Designing a minibinder against a Bacteroidota metal-dependent hydrolase

The target was a metal-dependent hydrolase from Bacteroidota, or possibly one domain of it, and the binder was a helical protein of 67 residues.

Target sequence: MDPLKFPIGPFSIRETNRPRAERIEDIRNFPEQIKNLIEPLQPEGLHYTYRPGGWTIQQLIHHCADSHMNAVIRFKLALTEDQPTILPYRQSAWAELYDTQKVDIWWSVRLLEGLHKRWTALLENMTEAEFSRTYIHPEHAHSIFTLDEATAQYSWHCRHHLAHLQLAINQNS

Starting binder sequence: VKVEDVTSEADLRAYLRPKIRGNDLDRRAGNTSSDAEIDRILSKLTPAQRKIYHEVMVETFIEVNYR

Modelled complex:
Amino acid sequence: MDPLKFPIGPFSIRETNRPRAERIEDIRNFPEQIKNLIEPLQPEGLHYTYRPGGWTIQQLIHHCADSHMNAVIRFKLALTEDQPTILPYRQSAWAELYDTQKVDIWWSVRLLEGLHKRWTALLENMTEAEFSRTYIHPEHAHSIFTLDEATAQYSWHCRHHLAHLQLAINQNS
Amino acid sequence: VKVEDVTSEADLRAYLRPKIRGNDLDRRAGNTSSDAEIDRILSKLTPAQRKIYHEVMVETFIEVNYR
């Protein structure tokens, strides 16, 4: 397994064994953790990457906002519809769009702050029955995900990209 | 080797992973022809083995979709 691509390892189903409160705390703390790492960064650091063929810090921060906007939409669809099929998105293509390439990353930090505030409030007030609700991802036959699993996925995703951000900073400093 | 001949959990995961990954890649390309094999495999699994299928599906899907 490539340690630069998966610095904390690939997602494991064992992430669902972590207490849910801890998974929610990873999500709650993510915007502040991002801010702490990028606040001292000089403008030339926006071009640093965590691995050959990976994203720049510029792309990574905007990707986190894009990914987590999609995640919150999927949570709300699954909470309000009976097992909805969600819309996939092409994250690599999104990472090449004008705003990802050119817009100040601090706008996505602000987006993440607002988004994660609402997202964690939602998560903390969901019942066990609500965490058992599901959505279908159309990119696999029988790809039915519970919101509990999605919470594990996005707890890992926050930690995964924090590790990428740290790698990009460390390898170029 | 047929899925019904796989008895250990570790061997079942090893059998399933390439099948699931192949279906993920096919569907991302708009191709559903491997769905029938997935359906056949699922029809042969016990409830406990379907839980293992689900775990492998979640892990494989995330691995394929993340950078």

The site centred on the target's H137 to F145, two strand segments joined by a loop carrying E139, H140, A141 and H142. Nearby lay the target's F6 to I13, a helix bearing E149, Q153 and W156, and the stretch from P88 to S92. The binder's first two helices met the loop, while its third ran from H140 across F145, I13 and F11 and ended in a short tail.

All structures and effects on binding came from computer modelling, and none was measured. Each variant was compared with the reference, the best design up to that point, which at first was the starting binder.

Variant 1 was D24A+F61V. The binder's D24 had hydrogen-bonded to the target's H140, and its F61 had rested against H137, E139 and F145. The modelled interaction got much stronger, and this became the reference. A24 only grazed the target, while V61 met H140 and F145, and the binder's I38 gained contact with H140 and A141. Smaller side chains may have let the target's loop settle between the helices.

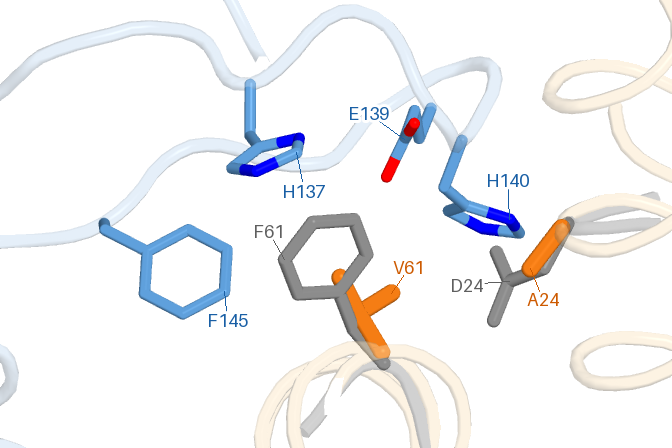
F61V and D24A near the target's H137, E139, H140 and F145, with old side chains gray, new ones orange and target residues blue. Dashes in these pictures mark polar contacts in a single prediction; the text follows the consensus of the predictions, so the two can differ.

Variant 2, D35Y+E55A, replaced acids that lay against the target's A141 and I13, respectively. It came out behind in the prediction and was dropped. Both new residues kept those partners, but the binder's I38 lost H140. A bulky tyrosine might have disturbed the loop's fit, though the alanine could also have been responsible.

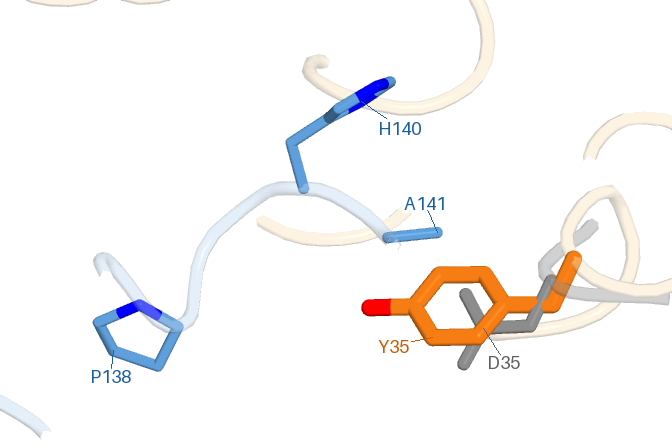
D35Y beside the target's P138, H140 and A141.

Variant 3 was R27S+R67Q. The binder's R27 had hydrogen-bonded to the target's P138 backbone, and its R67 had touched W55 while sitting near the like-charged R51. The pair was predicted to be harmless, and the reference stayed. S27 touched only the target's E139, while Q67 hydrogen-bonded to R51. Either neither arginine mattered much, or a loss and a gain cancelled.

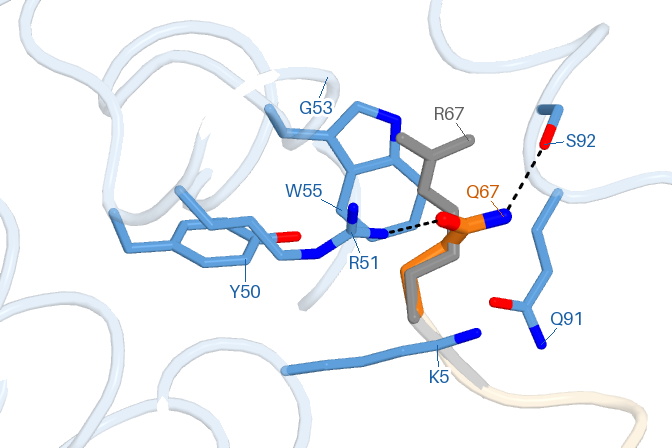
R67Q among the target's Y50, R51, W55 and S92.

Variant 4 was P18E+E63L+Y66D+R67E. The binder's P18 had no lasting target contact, E63 touched the target's F6, Y66 engaged Q153, W156 and H157, and R67 lay near R51. This variant was more likely to bind, by the model, and became the reference. E18 stayed clear of the target, L63 met F6, D66 kept only W156, and E67 formed a salt bridge with R51. Leucine against an aromatic ring and an acid beside arginine were both plausible gains, but neither was tested alone.

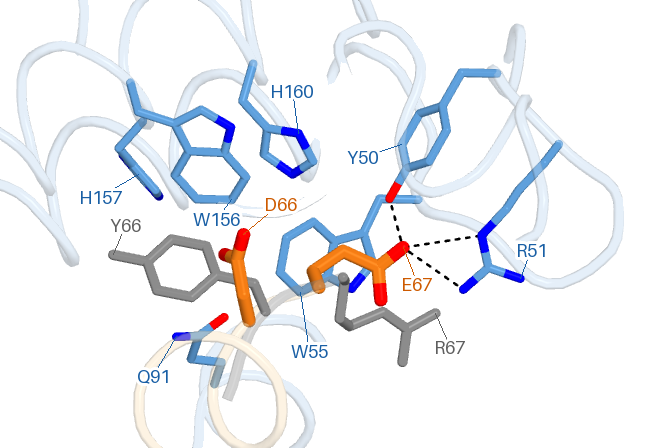
R67E and Y66D near the target's Y50, R51, W55, W156 and H157.

Variant 5 was H54V+V58Y+E59V+E67S. The binder's H54 had hydrogen-bonded to the target's E149, V58 had touched I13 and F145, E59 had bonded to the I13 backbone, and E67 had paired with R51. The set was predicted to be very harmful and was discarded. The model could not place the binder reliably. Lost polar anchors or crowding by tyrosine were possible causes.

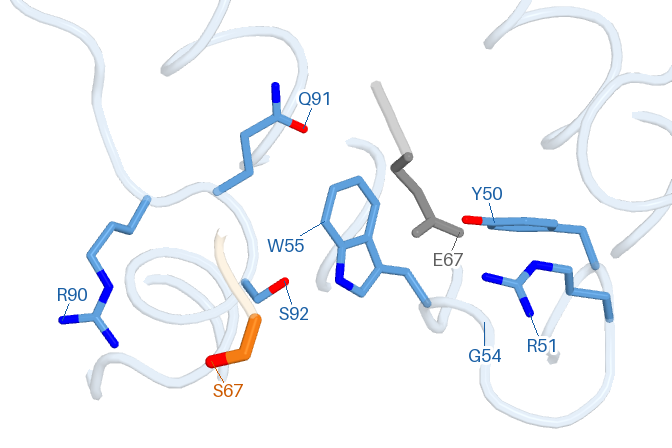
E67S, laid onto the reference pose, near the target's Y50, R51 and W55.

In variant 6, R27V+D66Y, the binder gave up an arginine spanning the target's P138 to A141 and an aspartate touching W156. The modelled interaction hardly changed, so the reference stood. V27 reached only the target's E139, while Y66 met F6, W156 and H157. The binder's E67 also lost its salt bridge, suggesting that neither this bridge nor R27 was essential.

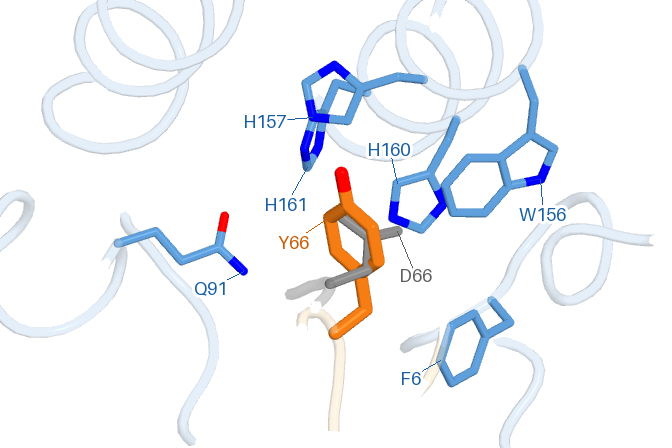
D66Y near the target's F6, W156 and H157.

Variant 7 was I38Y+V58M+E59L+E67V. The binder's I38 had lined the target's H140 to H142, V58 had touched I13 and F145, E59 had held S12 and I13, and E67 had bonded to Y50 and R51. It fell far behind in the prediction and was not kept. M58 reached more of the target, but Y38 kept only H140, V67 only W55, and L59 lost the backbone hydrogen bond. Extra hydrophobic contact apparently did not offset these losses.

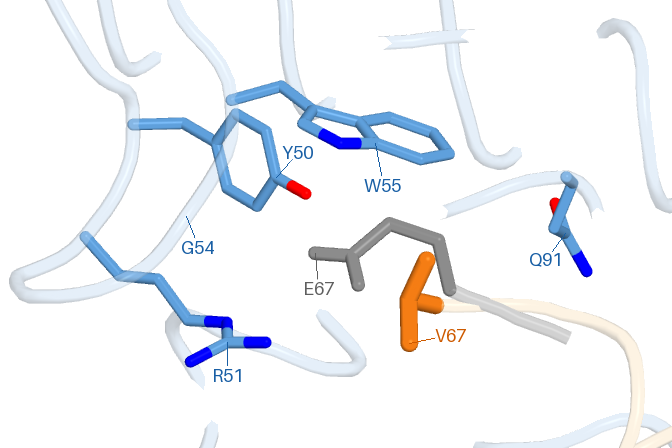
E67V beside the target's Y50, R51 and W55.

Variant 8, M57F+E67Y, replaced a methionine lying on the target's S143 and F145 and the glutamate paired with R51. By the model it was much less likely to bind, and it was set aside. F57 added contact with the target's H140, and Y67 touched only W55. The binder's R27, D35 and I38 each lost a loop contact, so the rigid ring at 57 may have displaced the loop.

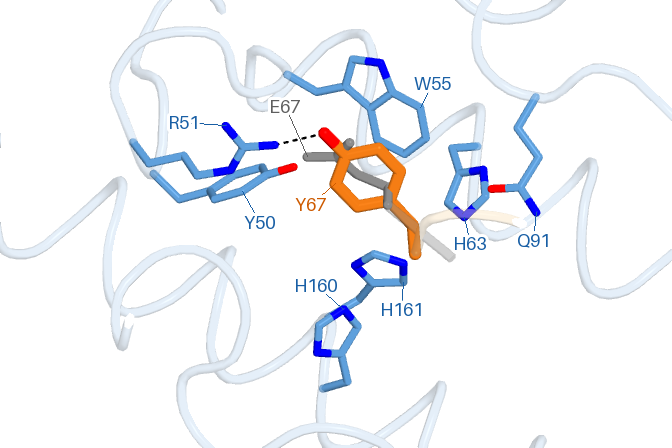
E67Y near the target's Y50, R51, W55 and H160.

Variant 9 was I62N+E67I. The binder's I62 had nestled against the target's F11, F145 and Q153, and E67 had bonded to Y50 and R51. The modelled interaction got much weaker, and the reference was retained. N62 kept only F11, and I67 made just glancing contacts. A polar amide was probably a poor match for the target's paired phenylalanines.

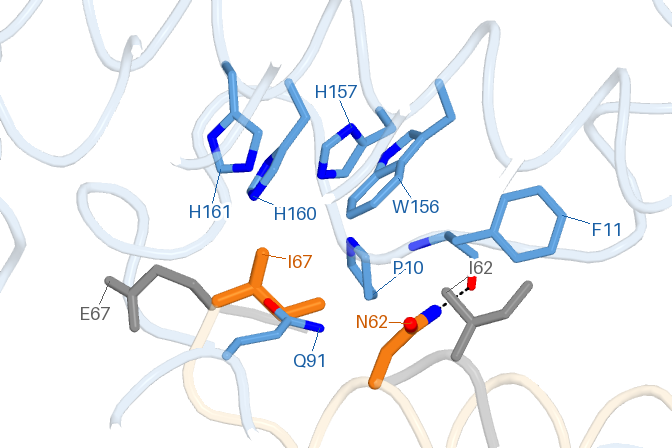
E67I and I62N near the target's F11, W156, H157 and H160.

Variant 10, Y53F+E67L, removed the binder hydroxyl bonded to the target's H140 and the acid paired with R51. It came out about level in the prediction and was not adopted. F53 lay against the target's H140 and H142, and L67 moved to F6. Since glutamate at 67 seemed dispensable here, the setbacks in variants 5, 7, 8 and 9 may have owed more to their other replacements.

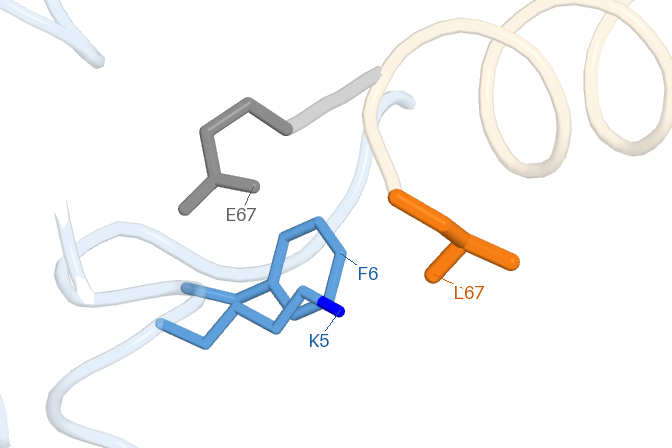
E67L near the target's K5 and F6, with the old binder laid onto the new pose.

Variant 11 was N23H+E59H. The binder's N23 had hydrogen-bonded to the target's H140 and the A141 backbone, and E59 to the I13 backbone. The pair was predicted to be strongly harmful and was dropped. H23 kept the A141 bond but lost the one to H140, and H59 shifted to P10 and F11. The binder's I20 and I38 also lost loop contacts, suggesting a poorer fit overall.

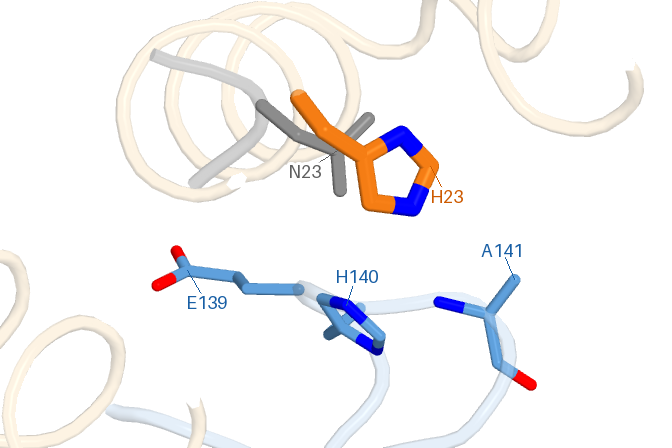
N23H beside the target's E139, H140 and A141.

Variant 12, Y53F+E55D, altered the binder's tyrosine bonded to the target's H140 and its glutamate beside I13. It was about as likely to bind, by the model, and the reference remained. F53 still touched H140, and D55 still touched I13. The hydroxyl again looked optional, and a shorter acid appeared adequate at 55.

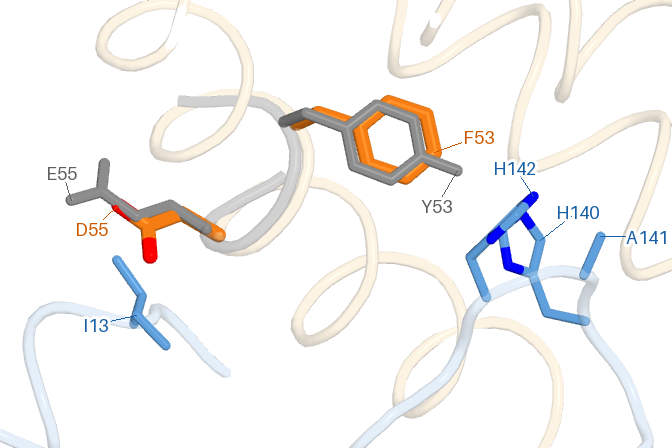
Y53F and E55D near the target's I13, H140 and H142.

Variant 13 was E59F+L63W, at binder positions that had contacted the target's S12 and I13, and its F6, respectively. It came out far behind in the prediction and was discarded. No dependable binding geometry emerged. Phenylalanine could not supply the glutamate's hydrogen bond, and either ring may have crowded this edge of the site.

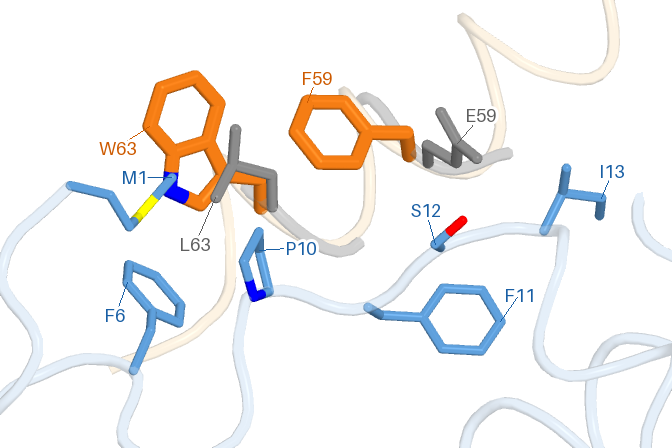
E59F and L63W near the target's F6, F11, S12 and I13.

Variant 14 was R27K+E55L+L63W+N65Q. The binder's R27 had lain along the target's loop, E55 against I13 and L63 against F6, while N65 had bonded to Q91 and E139. The modelled interaction weakened greatly, and the reference stood. The binder's placement was too uncertain to give contacts. Tryptophan at 63 was shared with variant 13, making it a suspect without isolating it.

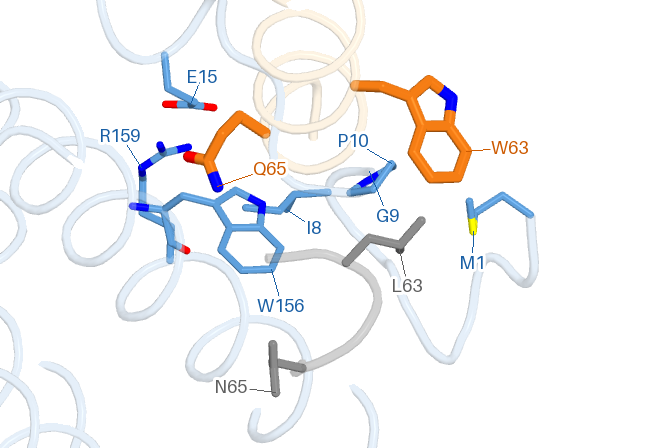
N65Q and L63W, laid onto the reference pose, near the target's P10, W156 and R159.

Variant 15, N23L+I62A, replaced the binder's asparagine bonded to the target's H140 and A141 and its isoleucine against F11, F145 and Q153. It was far less likely to bind, by the model, and was not kept. L23 merely brushed H140, and A62 reached only Q153. Leucine's inability to hydrogen-bond and alanine's short reach could each have contributed.

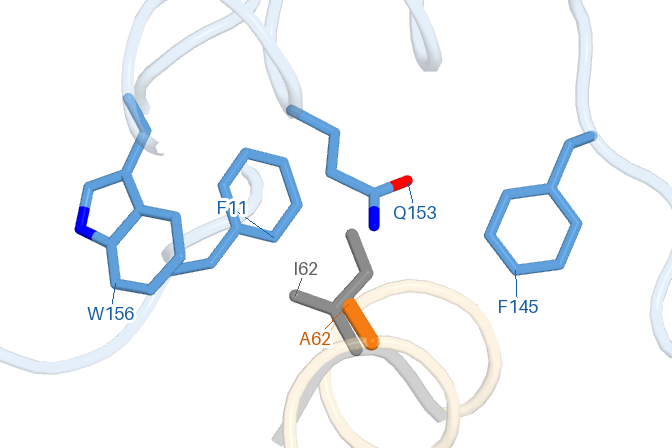
I62A facing the target's F11, F145, Q153 and W156.

Variant 16 was R27N+E55W. The binder's R27 had spanned the target's P138 to A141, and E55 had touched I13. The pair was predicted to be very harmful and was dropped. The model settled on no trustworthy complex. Because serine and valine had been tolerated at 27, the tryptophan seemed the likelier cause.

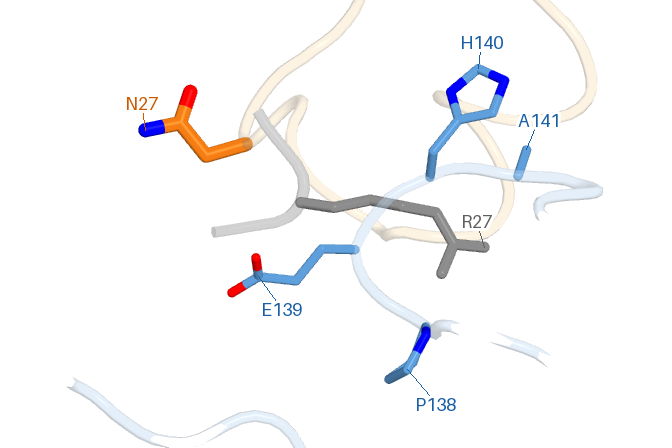
R27N, laid onto the reference pose, beside the target's P138 to A141.

Variant 17 was R28Y+E59D. The binder's R28 had only skimmed the target's E139, while E59 had touched S12 and I13 and bonded to the latter's backbone. The modelled interaction became much weaker, leaving the reference in place. Y28 reached the target's R90, and D59 kept the hydrogen bond but no longer lay against I13. Side-chain length may have mattered at 59, though these modest changes did not fully explain the drop.

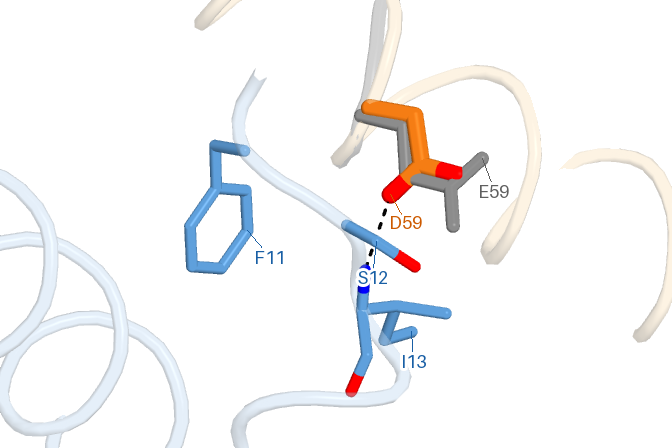
E59D beside the target's F11, S12 and I13.

Variant 18 was R21K+N65S. The binder's R21 had no persistent target contact, and N65 had hydrogen-bonded to the target's Q91 and E139. It came out ahead in the prediction and became the reference. K21 stayed off the target and S65 scarcely met it, but the tail rearranged. The binder's D66 left the target's W156 for R90, Q91 and S92, while E67 traded R51 for a salt bridge with R74. The smaller serine may have allowed this shift, although it was not tested alone.

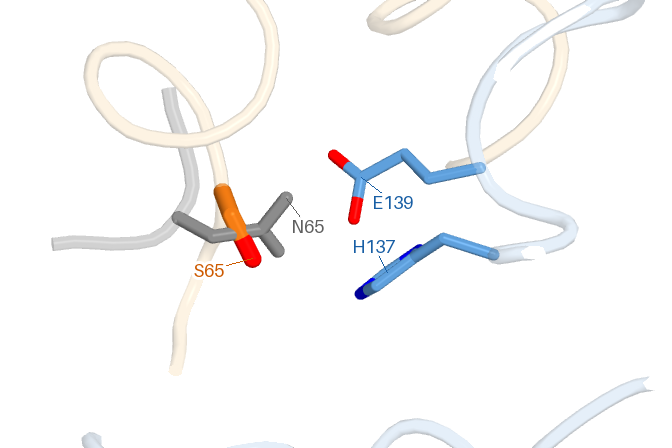
N65S near the target's H137 and E139.

Variant 19, A24G+I62N, replaced the binder's alanine against the target's E139 and its isoleucine against F11, F145 and Q153. By the model it was much less likely to bind, and it was discarded. No reliable pose was found. Glycine may have loosened the first helix, and asparagine at 62 again probably suited the aromatic patch poorly.

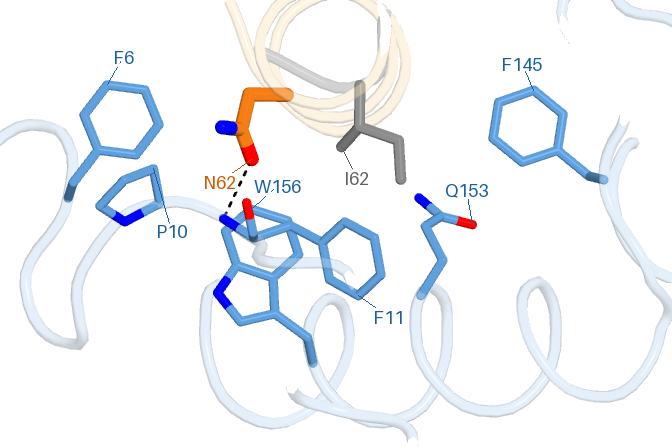
I62N near the target's F11, F145, Q153 and W156.

The best design was variant 18, carrying P18E+R21K+D24A+F61V+E63L+N65S+Y66D+R67E. It came out far ahead of the starting binder in the prediction, with a confidently modelled interface.

Final binder sequence: VKVEDVTSEADLRAYLREKIKGNALDRRAGNTSSDAEIDRILSKLTPAQRKIYHEVMVETVILVSDE

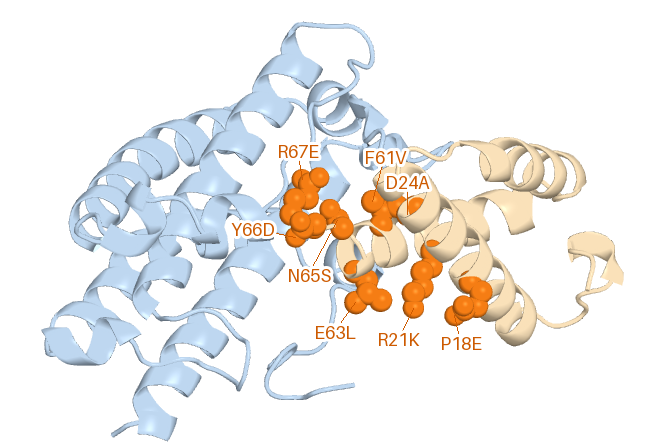
The final complex, with the target pale blue, the binder pale orange and side chains that differ from the start as orange spheres.

The predictions favored a binder that enclosed the target's H140 loop with I20, N23, I38 and a ring at 53, with small alanine and valine at 24 and 61. They favored aliphatic binder side chains, M57, V58 and I62, over the target's patch of F11, I13 and F145, and leucine at 63 beside F6. At the edges, the preferred design kept the binder's D39 bonded to the target's H142, H54 to E149 and E59 to the I13 backbone. Its tail, with serine at 65 and acids at 66 and 67, lay near the target's R74 and R90, although 66 and 67, like 27, tolerated other residues.

The predictions argued against replacing the binder's N23, E59 or I62, and against large rings at 35, 38, 55, 57, 58 or 63. Since every variant combined replacements, each of these preferences remained an inference, best supported at 59 and 62.